# Fitting a minibinder to a Helicobacter mRNA interferase

The surface this binder covers on its target, an mRNA interferase from Helicobacter, centres on a helix bearing isoleucines, a tyrosine and lysines. A histidine sits in the loop leading into it, and the end of the chain lies nearby. Our 84-residue minibinder meets this patch with its first and third helices.

Target sequence: MIAKKYTPDLGDVVSLDFIPSEETNTSEANPQEAKDIKPKQRLAVVLSPITYNKASGLCVCVPITSQIRDYPFEVPITLKTKMMILADQIKSVDFAQRNATPITKIHISKIYQIKKLLASLLGLQFALN

Starting binder: NSEAEVEAELKKAEEAVLEAVDFVYINGSSPESERKFTRAVKKVEYLEKLIANGDPESEAFKDAKEELEALKEILKEIKAKLAQ

The predicted pose of the binder on its target:
């Protein structure tokens, strides 16, 4: 009886292990954050389809934050509280290594908003009339 | 049950709309894009009927109704692109 391993799919909100102090290259490290060597859990939205994720062992995702900064690439989302998807902070992660855990699934309308922002960022033009 | 049904039909409508969006923006106006668009419209129309006959106080139906309106706006946008 081997439990089926979770494979992320497009639109899944997942919890991932992240080590924020290891990814920060600021001029000043926060000493309290430097003491937190244990992985922190972070929320992210999966943007890559399950067929890619299953074949590669990777998923492409964008983070979710509770910090609202009036930033052009924020897409609002309400989970338990109002939060923001940071559409421009794309990561490719090994979802098994990061202990990906499903939380919920966002609607396709949010994925469409993220895609439009990414198209704008990458200089791809949607010709909408 | 009716909540499970609306959730399943919402998922089908969302998948059809996403497929239509991808096809239209990658391939432009074509017989295949028109077929994907038509299929998405039919799925959205079926979902709309299901919601209209359901429990307006159910959280699943409220959630589906909000997404239905967003899906209709997306279809309007890609219909305009197909007309180019």
């Amino acid at each position: 009886m081997i439990a089926k391993k979770y494979t992320p799919d497009l639109g899944d909100v997942v919890s991932l292990d992240f080590i924020p102090s290891e990814e920060t290259n600021t001029s000043e490290a926060n000493p309290q954050e430097a003491k937190d060597i244990k992985p922190k859990q972070r929320l992210a939205v999966v943007l890559s389809p399950i067929t890619y994720n299953k074949a590669s062992g990777l998923c492409v995702c964008v983070p979710i934050t509770s910090q609202i900064r009036d930033y052009p690439f924020e897409v609002p989302i309400t989970l338990k509280t109002k939060m923001m998807i940071l559409a421009d902070q794309i990561k490719s992660v090994d979802f098994a290594q990061r202990n990906a855990t499903p939380i919920t699934k966002i609607h396709i309308s949010k994925i469409y908003q993220i895609k439009k922002l990414l198209a704008s960022l990458l200089g791809l033009q949607f010709a909408l009339n | 049950n009716s909540e499970a049904e609306v959730e399943a039909e919402l998922k089908k409508a969302e998948e059809a709309v996403l497929e239509a969006v991808d096809f239209v923006y990658i391939n432009g106006s074509s017989p295949e894009s028109e077929r994907k668009f038509t299929r998405a419209v039919k799925k959205v129309e079926y979902l709309e009927k299901l919601i209209a006959n359901g429990d307006p106080e159910s959280e699943a139906f409220k959630d589906a109704k909000e997404e239905l309106e967003a899906l209709k706006e997306i279809l309007k946008e890609i219909k305009a692109k197909l007309a180019q």

All structures and binding effects here are computed, not measured. Each mutant is built on the best design so far, the incumbent, and compared with it. Changes are always in the binder, and residues numbered above 100 always belong to the target.

## 1. Glu14→Ala and Glu67→Arg

With Glu14→Ala and Glu67→Arg, the predicted interaction is greatly weakened. The original glutamates hydrogen-bond around target His107, Ile108 and Ser109, whereas the mutant cannot be placed reliably. Losing those bonds may matter, but the changes cannot be judged separately.

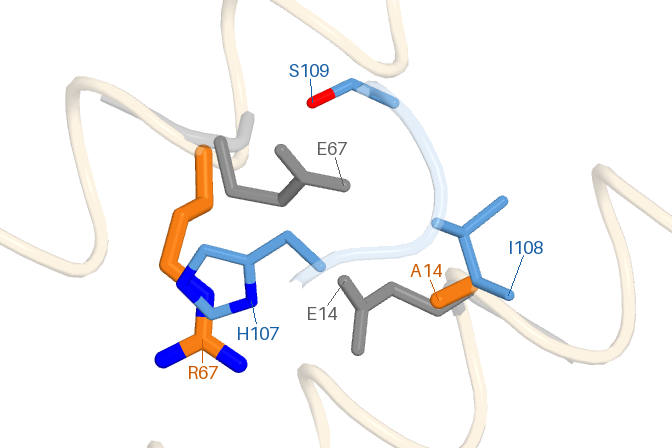
Glu14→Ala and Glu67→Arg overlaid on the earlier pose near His107, Ile108 and Ser109, with old side chains gray, new ones orange and target residues blue. Here and below, any dashes link polar atoms that lie close in one sampled model; a bond that most other predictions lack is treated as absent in the text.

## 2. Tyr25→Phe

Tyr25→Phe is predicted to make the binder more potent. On helix 1, tyrosine hydrogen-bonds to target Tyr112 and rests against Phe126. Phenylalanine, in a shifted pose, nestles among Tyr112, Lys115, Lys116 and Ala119, and its backbone bonds to that of Gln125.

Dropping the hydroxyl probably suits this site, since lysine stems are greasy too. Binder Glu14 and Asp63 lose hydrogen bonds, while Leu18, Glu67 and Leu71 gain contacts. This mutant becomes the incumbent.

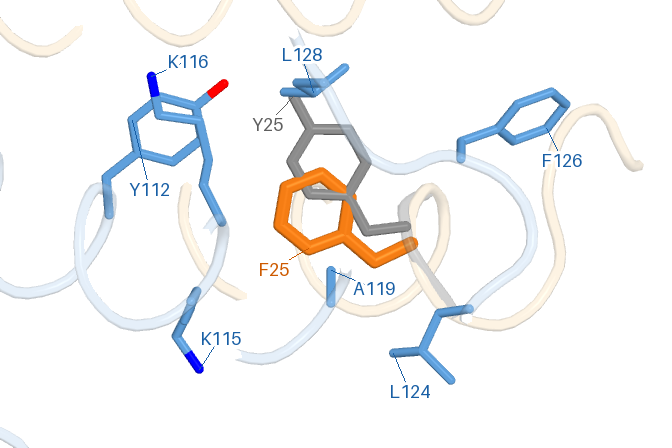
Tyr25→Phe, with the old binder overlaid on the new pose, near target Tyr112, Lys115, Lys116, Ala119 and Phe126.

## 3. Glu77→Gln

The Glu77→Gln mutant is expected to associate far less readily than the incumbent. On helix 3, glutamine keeps the hydrogen bond and packing with target Tyr112 but loses the salt bridge to Lys116. The side chains are nearly the same shape, so charge is the likely difference. Glu77 stays.

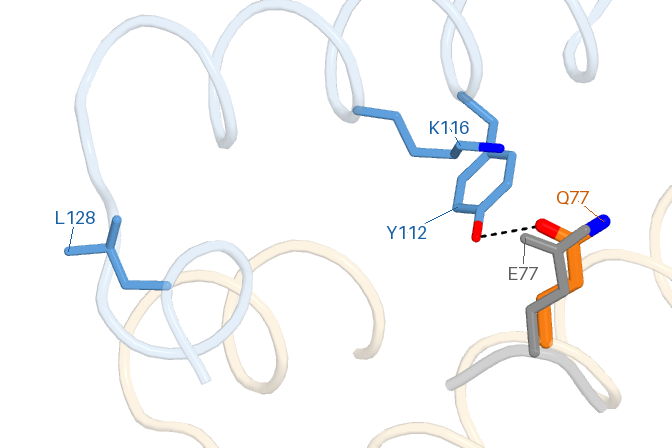
Glu77→Gln beside target Tyr112, Lys116 and Leu128.

## 4. Ala70→Gly

Modelling suggests that Ala70→Gly hinders recognition of the target. Alanine only grazes His107 and Ile108, and glycine makes no lasting contact. Glycine's flexibility may also loosen helix 3. The change is dropped.

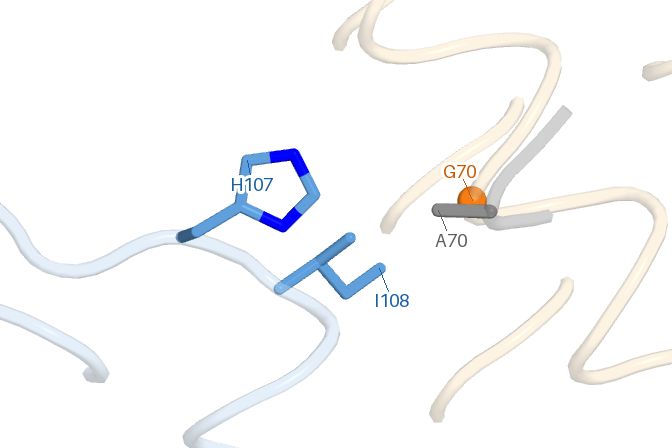
Ala70→Gly near target His107 and Ile108.

## 5. Leu18→Tyr

In the Leu18→Tyr mutant, the computed interaction is much weaker. Leucine reaches from helix 1 to target Ile108, Ile111 and Lys115; with tyrosine, no convincing arrangement emerges. The larger, polar-tipped ring probably fits poorly here, and Leu18 stays.

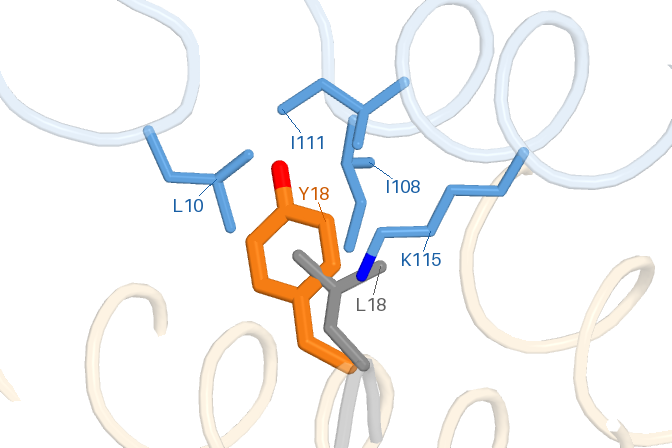
Leu18→Tyr among target Leu10, Ile108, Ile111 and Lys115.

## 6. Leu71→Phe

Leu71→Phe leaves predicted potency about level with the incumbent's. Either side chain leans from helix 3 onto target Ile108, which binder Val17 now touches too. The extra bulk seems tolerated without helping, so it is not kept.

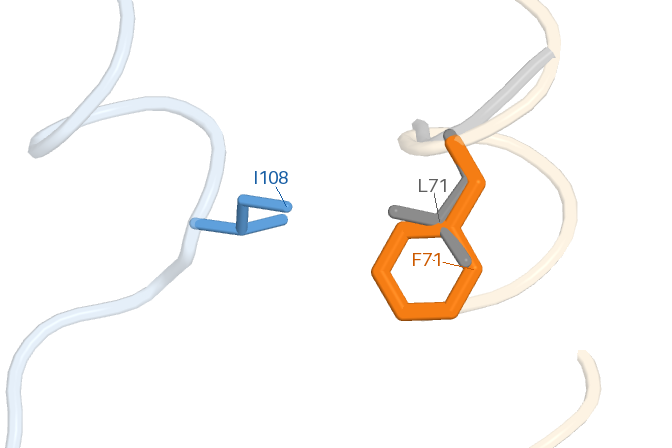
Leu71→Phe beside target Ile108.

## 7. Glu67→Gln

The Glu67→Gln mutant is predicted to associate about as readily as the incumbent, which stays. Glutamate on helix 3 hydrogen-bonds to target His107 and lies against it, while glutamine merely brushes His107 and Ile108. That bond apparently contributes little in this design.

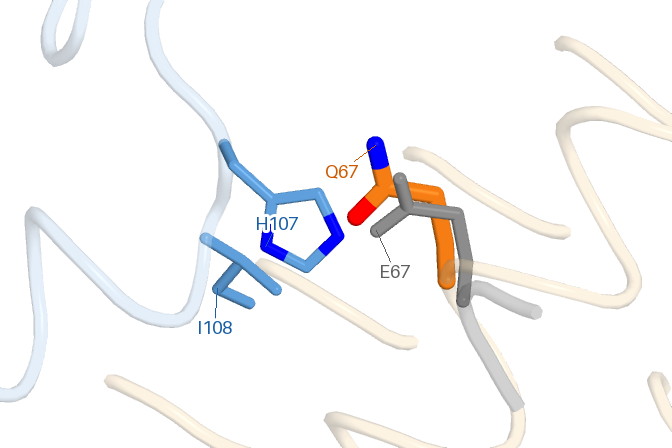
Glu67→Gln near target His107 and Ile108.

## 8. Glu14→Phe

Our model suggests that Glu14→Phe hinders recognition. Glutamate on helix 1 touches target Ile108, and phenylalanine reaches Ile111 as well, so the contacts do not explain the setback. The incumbent stands.

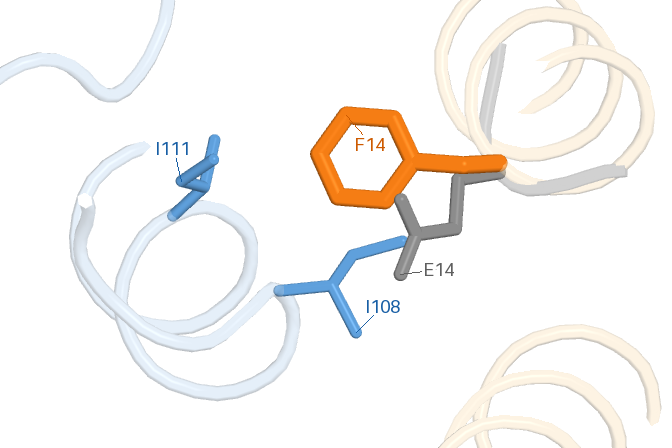
Glu14→Phe beside target Ile108 and Ile111.

## 9. Glu14→Lys

With Glu14→Lys, the predicted interaction is strengthened. Lysine rests on target Ile108 as glutamate does, and the differences appear on helix 3. Binder Glu66 now touches and hydrogen-bonds to His107, while Glu67 switches its bond from His107 to the Ile108 backbone. A positive charge may help position these acidic residues. Lys14 joins the incumbent.

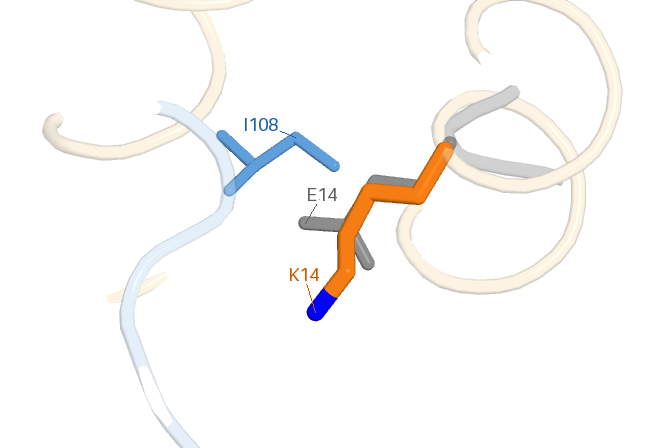
Glu14→Lys beside target Ile108.

## 10. Phe25→Tyr and Ile74→Ala

Together, Phe25→Tyr and Ile74→Ala are predicted to make the binder far less potent. In the incumbent, Phe25 contacts target Lys115, Lys116, Ala119 and Leu128, while Ile74 on helix 3 meets Tyr112. The mutant has no dependable pose and is discarded. Restoring the hydroxyl, shrinking the isoleucine or both could spoil the hydrophobic fit.

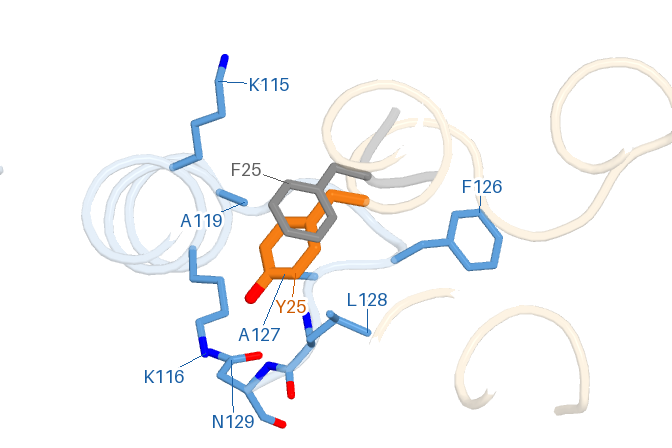
Phe25→Tyr overlaid on the earlier pose near target Lys115, Lys116, Ala119 and Leu128.

## 11. Glu66→Arg and Glu67→Arg

The mutant carrying Glu66→Arg and Glu67→Arg is expected to associate much less readily. The glutamates hold target His107 and Ile108, but neither arginine finds a steady partner. Arginine's side chain cannot accept the same hydrogen bonds, a plausible cause, though neither change is isolated. Both are dropped.

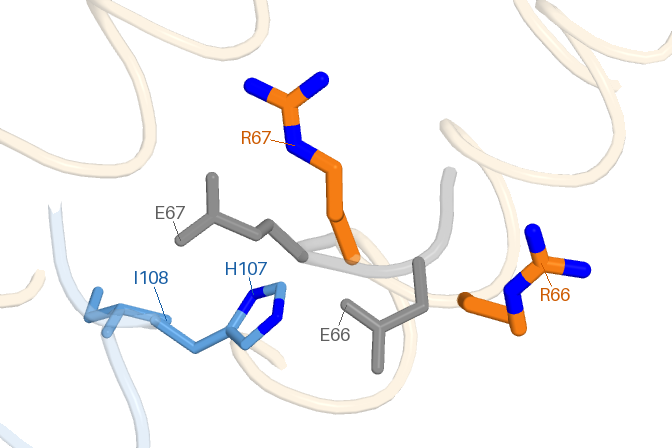
Glu66→Arg and Glu67→Arg near target His107 and Ile108.

## 12. Ile26→Arg and Lys81→Leu

Modelling indicates that Ile26→Arg with Lys81→Leu impairs recognition. Position 26, on helix 1, makes no persistent contact either way. On helix 3, leucine touches target Phe126 and Leu128 as lysine does. Binder Glu66 loses its hydrogen bond to His107, but the contacts do not reveal which change is responsible. Neither is kept.

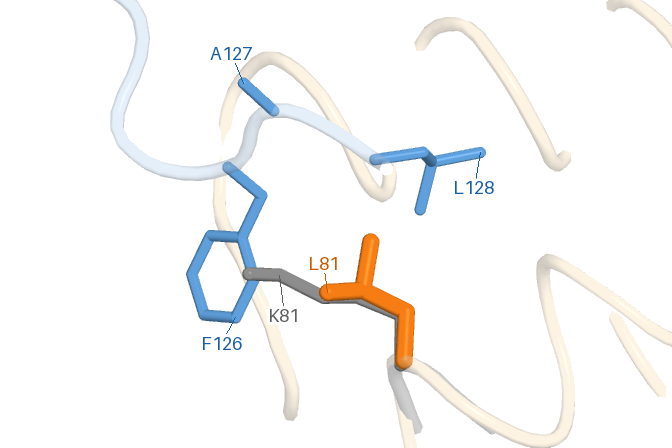
Lys81→Leu beside target Phe126, Ala127 and Leu128.

## 13. Phe25→Pro and Glu66→Arg

With Phe25→Pro and Glu66→Arg, the computed interaction weakens sharply. Phe25's packing around target Ala119 and Glu66's bond to His107 give way to an uncertain pose. Proline removes the ring and may distort helix 1, while arginine reverses a charge. Either could be costly, and the incumbent stands.

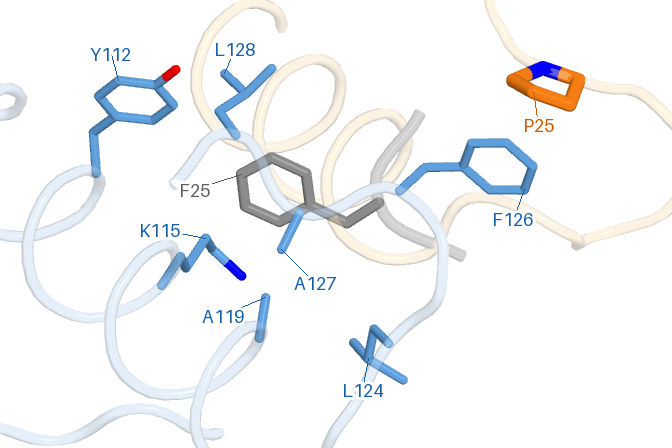
Phe25→Pro overlaid on the earlier pose near target Tyr112, Lys115, Ala119 and Leu128.

## 14. Lys81→Arg

Lys81→Arg is predicted to leave the binder about equally potent. Arginine gives up lysine's contacts with target Phe126 and Leu128, and binder Glu66 no longer packs against His107. Those contacts appear dispensable here, but with no gain, Lys81 stays.

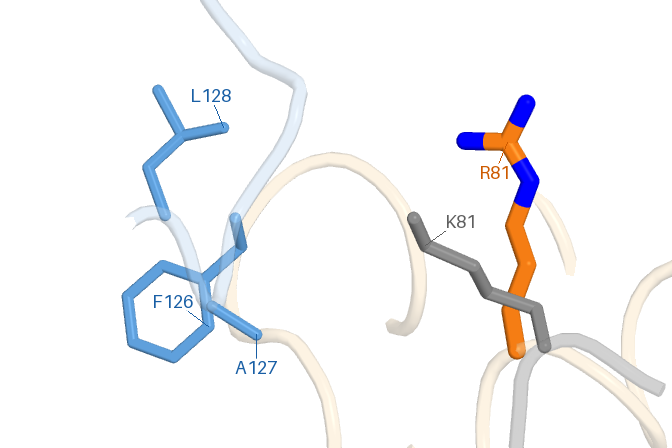
Lys81→Arg near target Phe126, Ala127 and Leu128.

## 15. Glu15→Tyr and Ala70→Gly

The mutant with Glu15→Tyr and Ala70→Gly is expected to associate more readily, and becomes the incumbent. Glu15 on helix 1 has no regular partner, but tyrosine lies against target Pro49 and hydrogen-bonds to target Asp9 and the backbone of target Ile50. Position 70 still skims His107 and Ile108.

Elsewhere, binder Phe25 gains Tyr112, Ile74 gains Ile108 and Lys81 loses Phe126, while Glu66 now bonds to His107 through backbone. Since Ala70→Gly alone hurt an earlier design, tyrosine's reach is a plausible explanation, although it is never tested by itself.

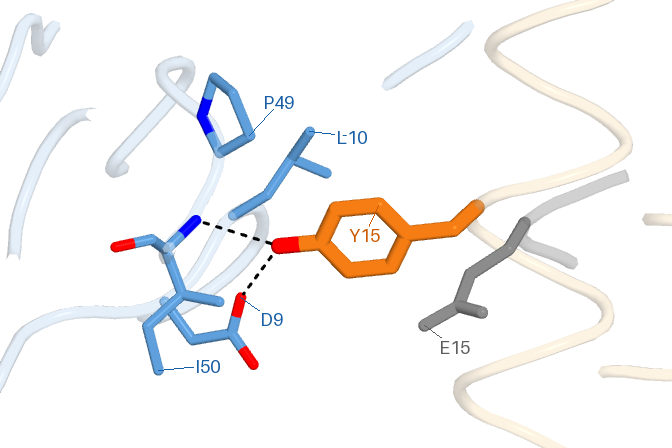
Glu15→Tyr among target Asp9, Leu10, Pro49 and Ile50.

## 16. Gly28→Ile

Our model suggests that Gly28→Ile hinders recognition. This loop glycine lightly touches target Phe126, whereas isoleucine makes no stable contact, and binder Phe25 loses Tyr112 and Ala127. A branched side chain may strain the loop and disturb the nearby ring. Gly28 stays.

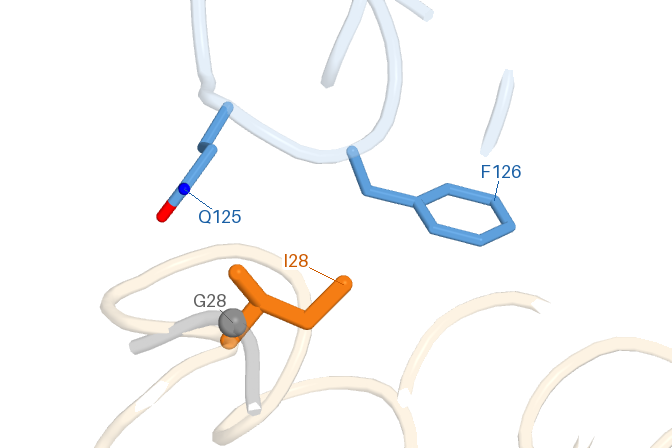
Gly28→Ile near target Gln125 and Phe126.

## 17. Leu18→Arg

In the Leu18→Arg mutant, the predicted interaction is greatly weakened. Leucine sits among target Leu10, Ile108, Ile111 and Lys115, but the arginine version cannot be placed with confidence. Burying a positive charge in a greasy site beside a lysine is probably expensive. The change is rejected.

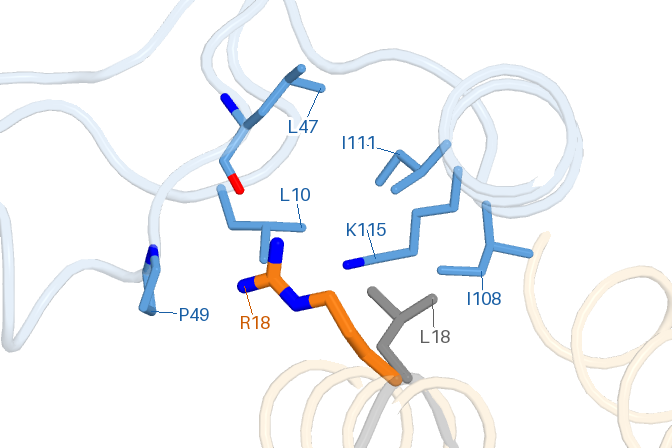
Leu18→Arg overlaid on the earlier pose among target Leu10, Ile108, Ile111 and Lys115.

## 18. Leu18→Tyr

Leu18→Tyr, now on the current incumbent, is predicted to make the binder far less potent. Tyrosine still touches target Leu10, Ile108 and Ile111 but loses Lys115, and binder Glu66 loses its backbone bond to His107. As before, the site seems to prefer a smaller, fully nonpolar side chain. Leu18 stays.

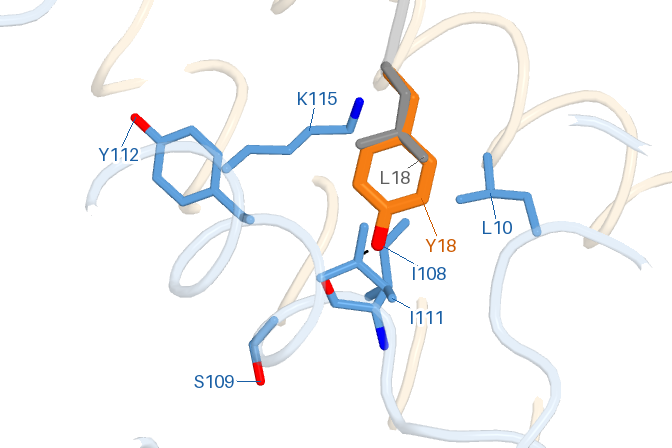
Leu18→Tyr beside target Leu10, Ile108, Ile111 and Lys115.

## 19. Ile74→Leu

The Ile74→Leu mutant is expected to associate far less readily and is not kept. Both isomers touch target Ile108 and Tyr112, but binder Glu66 and Glu67 lose contacts with His107, even as binder Tyr15 gains target Leu10. Moving the side chain's branch point may nudge helix 3 away from the histidine.

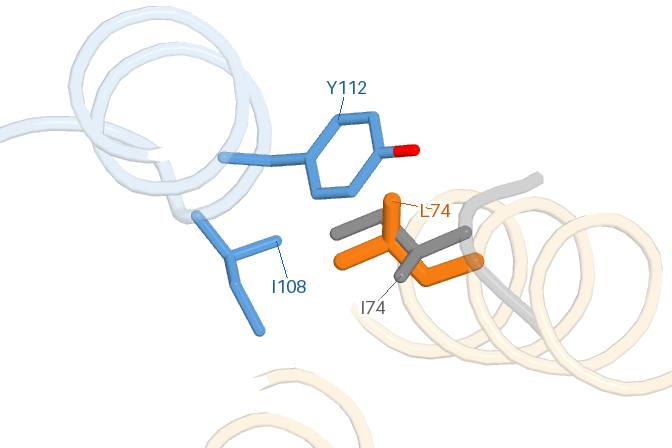
Ile74→Leu beside target Ile108 and Tyr112.

## What this target wants from a binder

The best design is mutant 15, which carries Glu14→Lys, Glu15→Tyr, Tyr25→Phe and Ala70→Gly. Its predicted binding is far better than the starting design's, and its interface is modelled with confidence.

Final binder: NSEAEVEAELKKAKYAVLEAVDFVFINGSSPESERKFTRAVKKVEYLEKLIANGDPESEAFKDAKEELEGLKEILKEIKAKLAQ

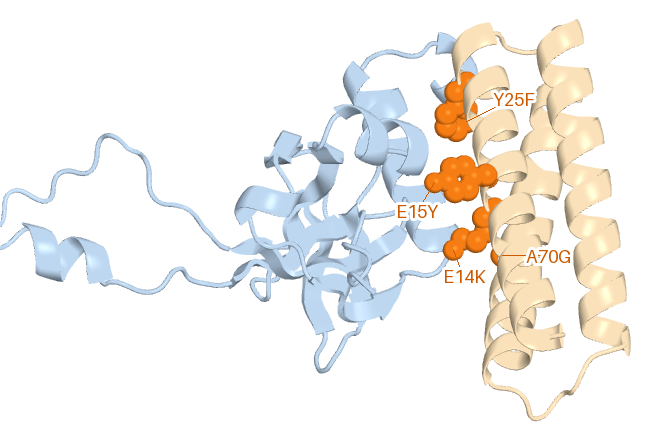
The final complex, with the target pale blue, the binder pale orange and side chains that differ from the start as orange spheres.

The predictions favor a closely fitted hydrophobic centre. On the binder, that means leucine at 18 against target Leu10, Ile108 and Ile111, phenylalanine at 25 among Tyr112, Ala119 and the lysine stems, and isoleucine at 74 across Ile108 and Tyr112.

Around that centre, they favor a negative charge at binder position 77 facing Lys116, lysine over glutamate or phenylalanine at 14, and glycine in the loop at 28. Binder Tyr15, which arrives together with Gly70, extends the interface to target Asp9, Pro49 and Ile50. Binder Glu66 and Glu67 cover His107, though glutamine at 67 is tolerated in an earlier design. Salt bridges from binder Lys11 to target Asp9 and from binder Asp22 to target Lys115 are present but untested.

The predictions argue against tyrosine or arginine at 18, neutralizing 77, swapping isoleucine for leucine at 74, and placing arginines at both 66 and 67. Extra bulk alone brings no predicted benefit at 14 or 71, so match each side chain's shape and charge to its site before reaching for a bigger one.